A protein surface that sets greasy side chains beside charged ones poses a double problem: a binder gains by shielding the first from water, but pays for burying the second without partners. This site on a carrier domain-containing protein from Bacillus has such a surface, a hydrophobic helical face bordered by acidic residues.

The target sequence, possibly one domain of the protein, was: MKEIKERIINTLVDASEGALDREIIVQVNDDINALSLNSLTIIRWLVNMEDEFDVEFDMEKVVLQDKLIDSFEKLTDYIQNHN

The starting binder was a nanobody: EVQLVESGGGVVQPGGSLRLSCAASGFTSDIDFMYWYRQAAGIERELIASIDFEGRTRYVKSVKGRFTISRDNSENTMYLQMNSLRAEDTGLYYCAKLVFYGDPNGNLLLGVEFYWGQGTLVTVSS

Predicted structure:
Amino acid sequence: MKEIKERIINTLVDASEGALDREIIVQVNDDINALSLNSLTIIRWLVNMEDEFDVEFDMEKVVLQDKLIDSFEKLTDYIQNHN
Amino acid sequence: EVQLVESGGGVVQPGGSLRLSCAASGFTSDIDFMYWYRQAAGIERELIASIDFEGRTRYVKSVKGRFTISRDNSENTMYLQMNSLRAEDTGLYYCAKLVFYGDPNGNLLLGVEFYWGQGTLVTVSS
Repeated sequence: MKEIKERIINTLVDASEGALDREIIVQVNDDINALSLNSLTIIRWLVNMEDEFDVEFDMEKVVLQDKLIDSFEKLTDYIQNHN
Repeated sequence: EVQLVESGGGVVQPGGSLRLSCAASGFTSDIDFMYWYRQAAGIERELIASIDFEGRTRYVKSVKGRFTISRDNSENTMYLQMNSLRAEDTGLYYCAKLVFYGDPNGNLLLGVEFYWGQGTLVTVSS
């Protein structure tokens, strides 16, 4: 669980291309909306997570129905259940 | 008015090929993912392939190596080339599009919307 969360955070750092670092990300206490991500960062992040974990996200569920991208814990649980 | 229109479905023998198209119109943002889903009788709709606005692709295991997703952004059209078709590929194939609306200069996501086409039928008949 923590190892998966750390990998999720790293994919976000990479997607932000220097705008975010790990210290800023951990300060939002699992409220990803507080980072105010732009559309390009979010798309890069989604692609980076699919590649990192070798999963095919059902994006309607991940982004809209279950809003998994607003919480590292939700993303971690989703990814653990798709191993 | 936004619209996704699939075409190219039909009846084909096992081992055959089909090419599906999805024409997109009326969209005001180029920041997206596009998808093919399929639905067989008695089963929920399942994702089979994705492509983002930069052309990066992913496939589920059951179609990898047989299906190829592509897009032509100048024509606002996505394609699915389906080769080596099998009976289990029979189903209704849907185009879908996830669109992100936001200020590229800001740190805000202003909205996300998901759109479905109406589907095109593929029948693989022995």

Every structure and every effect on binding here was computed, and none was measured. Numbering is sequential along each chain, with no antibody scheme, and residues are the binder's unless assigned to the target.

At the start, Ile31 and Phe33 in CDR1, Phe53 in CDR2 and Phe100 in CDR3 gathered around target Ile43. Leu98 lay against target Met59, Val63 and Leu64, while Arg58 formed salt bridges with target Asp51, Asp54 and Glu56.

The first variant changed leucine 108 to glycine, valine 112 to proline and phenylalanine 114 to arginine, all in CDR3. On this prediction, binding would be stronger. The Gly108 backbone hydrogen-bonded to target Ser39, where leucine had only grazed the neighboring loop. Pro112 kept valine's contacts with target Val63 and Leu64 and added Glu60, though Arg114 gave up phenylalanine's packing. Elsewhere, Glu54 gained a salt bridge to target Arg44. No single change could be credited, and all were carried forward.

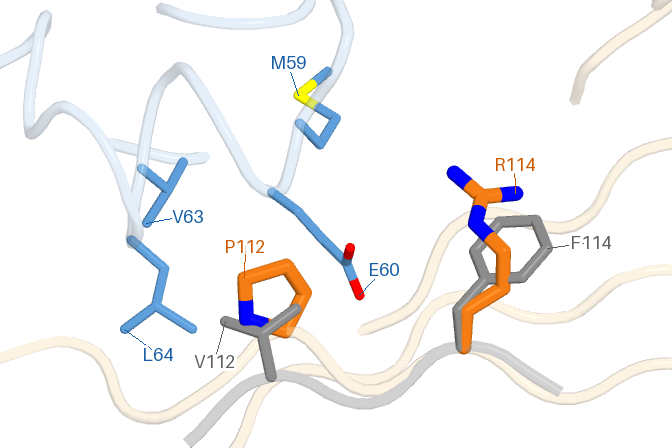
Valine 112 to proline and phenylalanine 114 to arginine near target Glu60, Val63 and Leu64 (blue), with old side chains (gray) overlaid on the new (orange) in the new pose. Only one of the repeated predictions is pictured each time, with dashes for its possible hydrogen bonds; the text counts only contacts that most of the models share.

Next came aspartate 52 to lysine in CDR2, with glycine 102 to valine and glycine 111 to serine in CDR3. The modelled complex was likely tighter, and this became the best design so far. Lys52 still rested on target Val47 but added salt bridges to target Glu50 and Glu56, so replacing a negative charge near these acids plausibly helped. Val102 also settled against target Ser39, while Ser111 remained peripheral.

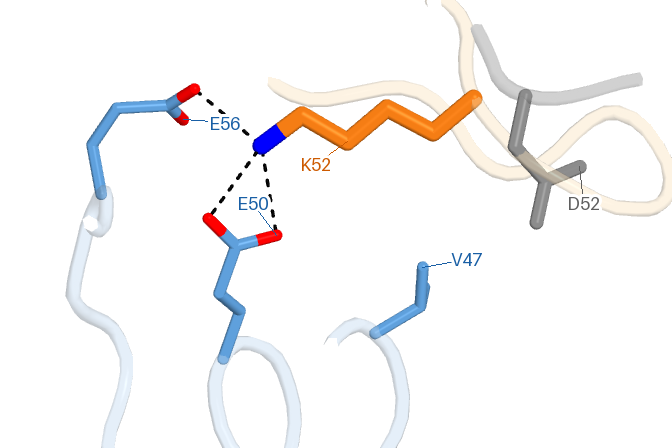
Aspartate 52 to lysine, with target Val47, Glu50 and Glu56.

Carrying serine 50 to glycine, phenylalanine 53 to leucine and leucine 98 to phenylalanine, the binder was predicted to attach far less firmly. Leu53 lost the ring's hold on target Leu40, Ile43 and Arg44, and the neighboring Glu54 salt bridge disappeared. Gly50, like serine, hardly met the target. Phe98 reached beyond target Met59 to Glu60 and Leu64, but that did not rescue the variant, which was dropped.

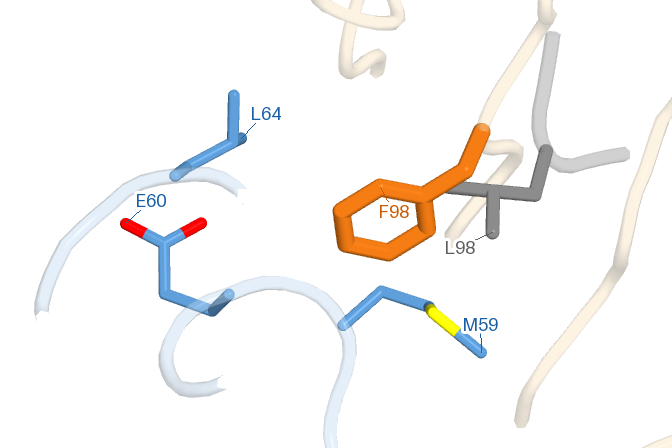
Leucine 98 to phenylalanine, with target Met59, Glu60 and Leu64.

Changing phenylalanine 53 to tyrosine alone made the binder stick more tightly in the prediction. The ring stayed on target Leu40 and Ile43 but left Arg44, and Ser50 gained a hydrogen bond to target Glu56. The added hydroxyl may have shifted how CDR2 sat, although it showed no bond of its own to the target. Tyr53 was kept.

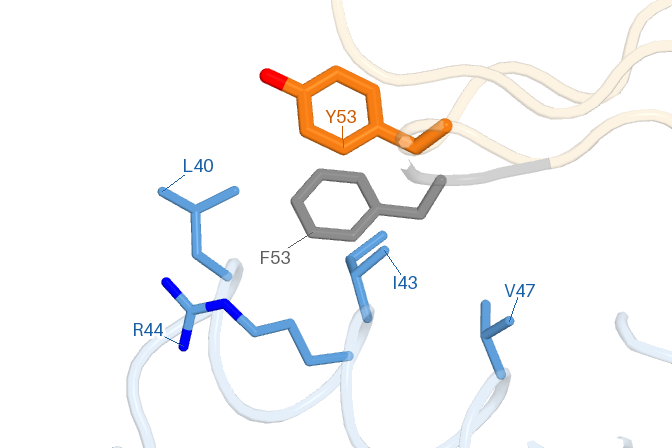
Phenylalanine 53 to tyrosine, with target Leu40, Ile43 and Arg44.

Changing tyrosine 53 to glutamate, asparagine 107 to aspartate and proline 112 to glycine seemed to do little to predicted binding. Glu53 traded contact with target Leu40 for a salt bridge to target Arg44, Gly112 lost proline's packing, and Asp107 stayed marginal. Gains and losses may have cancelled, and the changes were not adopted.

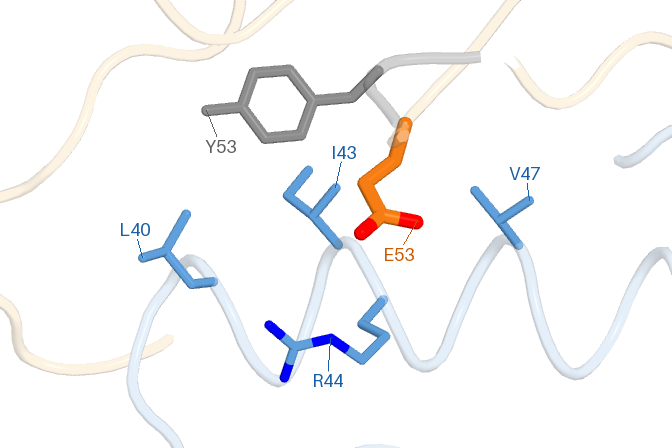
Tyrosine 53 to glutamate, with target Leu40, Ile43 and Arg44.

The binder bearing lysine 52 to tyrosine, leucine 98 to asparagine and glycine 108 to asparagine was computed to engage far less tightly than the best design so far. Tyr52 offered target Glu50 a hydrogen bond in place of lysine's salt bridges, and Asn98 put a polar amide against target Met59. Either could have been costly, despite a backbone hydrogen bond from Asn108 to target Ser39.

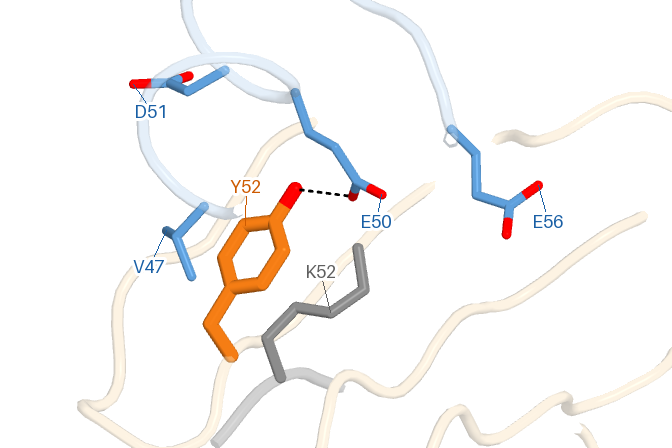
Lysine 52 to tyrosine, with target Val47, Glu50 and Glu56.

Lysine 52 to serine, asparagine 107 to serine and leucine 110 to valine would, as predicted, make binding much weaker. Ser52 was short and uncharged and lost the salt bridges, while Val110 no longer reached target Ile42. Position 107 barely met the target either way, making the other changes the likelier causes.

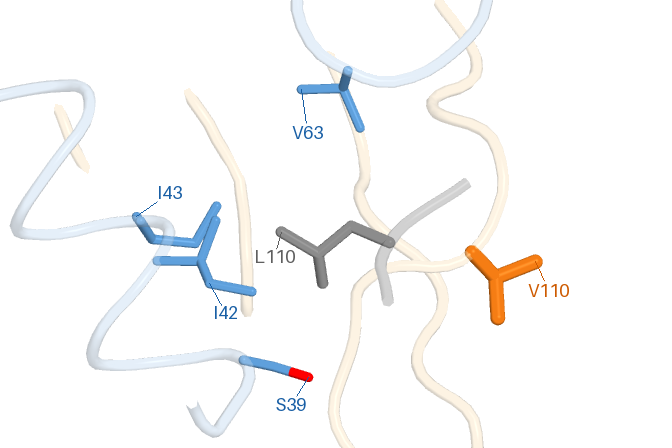
Leucine 110 to valine, with target Ser39, Ile42 and Val63.

With lysine 52 to glycine, arginine 56 to histidine and phenylalanine 100 to glycine, the complex was expected to be far looser. The binder could not be placed reliably, so its new contacts were unknown. Besides Lys52, it had surrendered the arginine that bonded to target Asn48 and Asp51 and a ring that covered target Ile43.

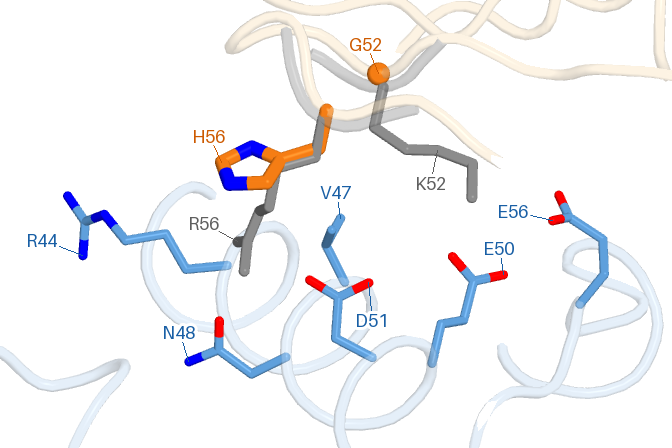
Arginine 56 to histidine and lysine 52 to glycine, overlaid on the earlier pose near target Asn48, Glu50 and Asp51.

Carrying lysine 52 to arginine, asparagine 107 to proline and leucine 110 to isoleucine, the binder was predicted to attach less firmly. Arg52 paired with target Glu50 and Asp51, abandoning Glu56, and Ser50 also lost its bond to that glutamate. Pro107 remained peripheral, and Ile110 touched more of the target than leucine had. The placement of a charge may therefore matter as well as its sign.

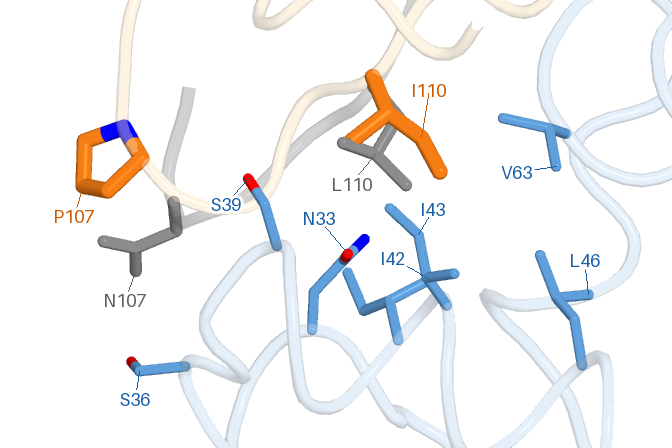
Leucine 110 to isoleucine and asparagine 107 to proline, with target Ser39, Ile42 and Val63.

Together, phenylalanine 33 to leucine, tyrosine 35 to phenylalanine and arginine 58 to lysine made the modelled binder stick far less tightly. No trustworthy arrangement emerged. Phe33 had spanned target Ile43, Val47 and Met59, whereas Tyr35 had made little contact. Arg58 had combined its salt bridges with hydrogen bonds to the target backbone at Glu50 and Asp54, a network that lysine's single amino group probably could not reproduce.

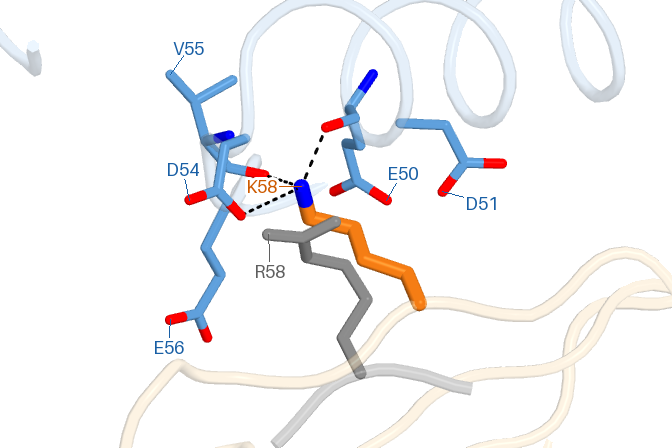
Arginine 58 to lysine, with target Glu50, Asp51, Asp54 and Glu56.

Changing lysine 52 to asparagine, asparagine 107 to isoleucine and arginine 114 to glutamine seemed to hurt predicted binding greatly. In the best design so far, Arg114 formed a salt bridge with target Glu60. The neutral amides lost both this pairing and those of Lys52, suggesting an electrostatic cost. Ile107 only brushed the target.

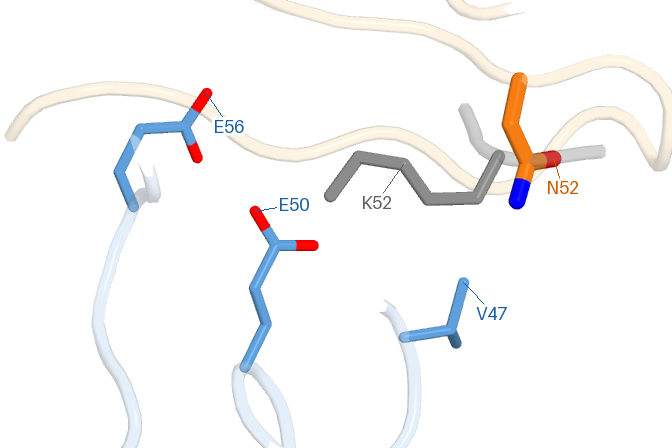
Lysine 52 to asparagine, with target Val47, Glu50 and Glu56.

The binder bearing serine 50 to asparagine, lysine 52 to arginine and glycine 108 to tryptophan was computed to engage far less tightly. Arg52 again exchanged target Glu56 for Asp51, Asn50 lacked serine's hydrogen bond, and bulky Trp108 found almost nothing to rest on. Depriving target Glu56 of these partners was a possible cause shared by both Arg52 variants.

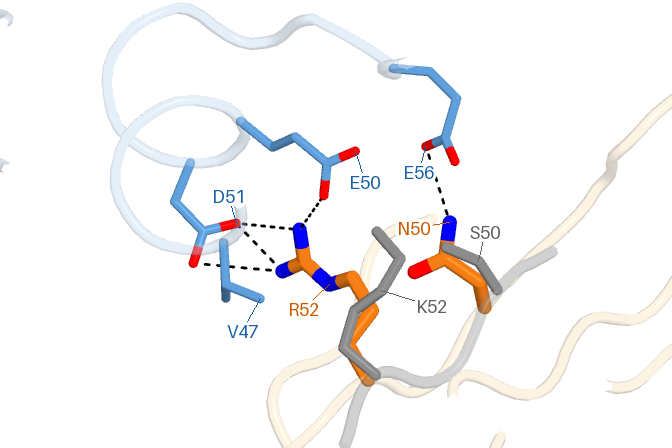
Lysine 52 to arginine and serine 50 to asparagine, with target Glu50, Asp51 and Glu56.

Phenylalanine 33 to isoleucine, arginine 56 to serine and arginine 58 to tyrosine would, on this prediction, make binding much weaker. There was no dependable structure to inspect. The variant removed a central aromatic ring and both arginines facing target Asp51, and their effects could not be separated.

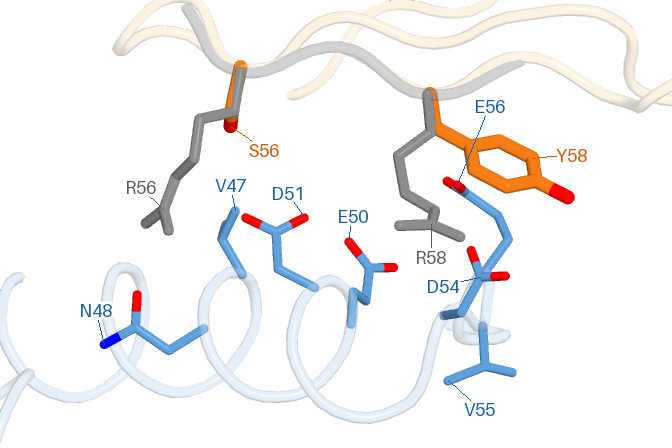
Arginine 58 to tyrosine and arginine 56 to serine, overlaid on the earlier pose near target Asn48, Asp51 and Asp54.

With phenylalanine 33 to tyrosine, tyrosine 53 to valine and arginine 58 to glycine, the predicted complex was likely far looser, and its geometry was uncertain. Glycine could supply none of arginine's salt bridges, but a smaller side chain at 53 or a hydroxyl at 33 might also have disturbed hydrophobic packing.

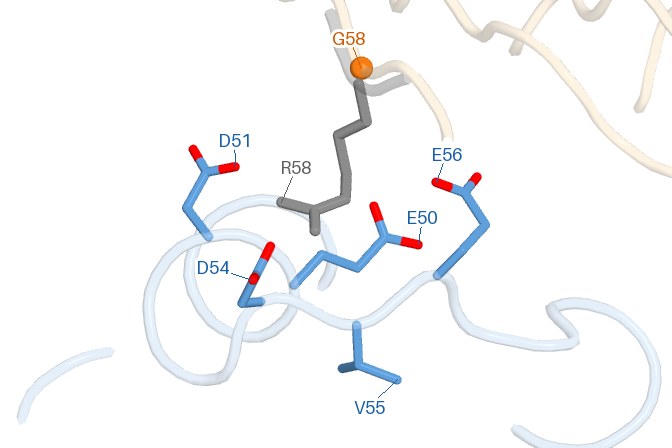
Arginine 58 to glycine, overlaid on the earlier pose near target Asp51, Asp54 and Glu56.

Carrying only leucine 98 to histidine, the binder was expected to attach far less firmly. His98 still touched target Met59 but lost Glu60. So small a difference in contacts hardly explained the drop; more likely, a polar ring suited the methionine poorly. The earlier asparagine and phenylalanine variants, though mixed with other changes, fitted a preference for both leucine's greasiness and its shape.

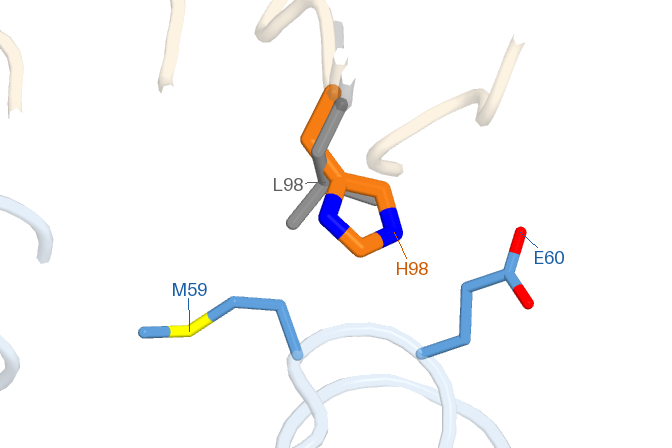
Leucine 98 to histidine, with target Met59 and Glu60.

Changing leucine 109 to lysine left the modelled binder sticking about as before, and the change was not kept. Leu109 had touched target Ile42 in the starting design, but by now neither it nor lysine made lasting contact, which probably explained the tolerance.

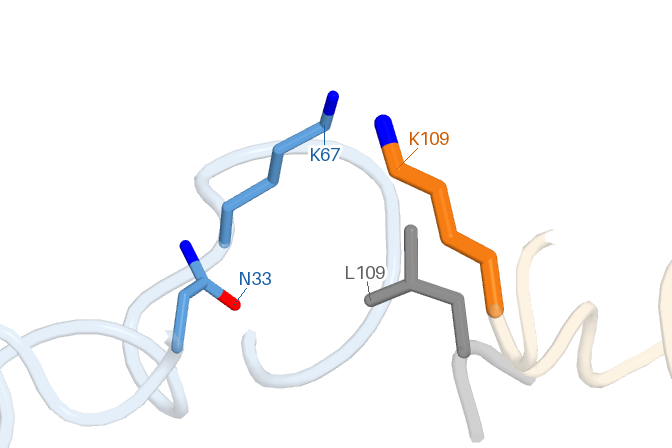
Leucine 109 to lysine, with target Asn33 and Lys67.

The best design overall was thus the fourth variant, with Lys52, Tyr53, Val102, Gly108, Ser111, Pro112 and Arg114. It was predicted to bind far better than the start, through a confidently modelled interface.

Its sequence was: EVQLVESGGGVVQPGGSLRLSCAASGFTSDIDFMYWYRQAAGIERELIASIKYEGRTRYVKSVKGRFTISRDNSENTMYLQMNSLRAEDTGLYYCAKLVFYVDPNGNGLLSPERYWGQGTLVTVSS

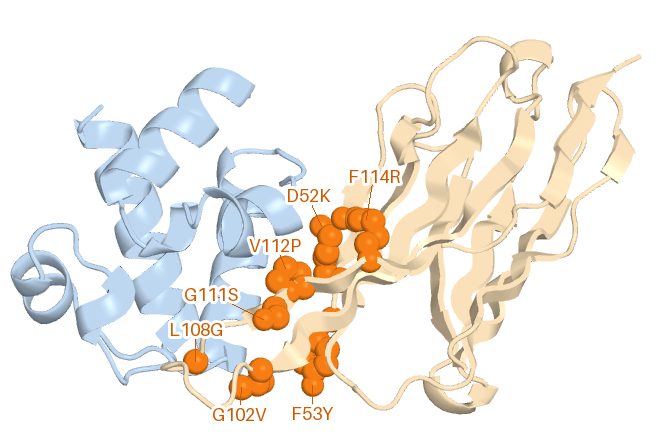
The whole final complex, with the target pale blue, the binder pale orange and side chains that differ from the start as orange spheres.

For this target, the predictions favor positive side chains along the acidic border: Lys52 for target Glu50 and Glu56, Arg56 for target Asp51, Arg58 for target Asp51, Asp54 and Glu56, and Arg114 for target Glu60, with Ser50 adding a hydrogen bond. Over the hydrophobic face they favor aromatic rings at 33, 53 and 100, leucine at 98, and nonpolar packing from 110 and 112. Among these, only Tyr53 and Leu98 were tested by single changes; the rest are inferred from contacts and combined changes. Position 109 tolerated lysine, and 107 stayed peripheral. The predictions argue against neutralizing the basic residues, treating lysine and arginine as interchangeable, trimming the hydrophobic side chains without compensation, or placing a polar group at 98 against target Met59.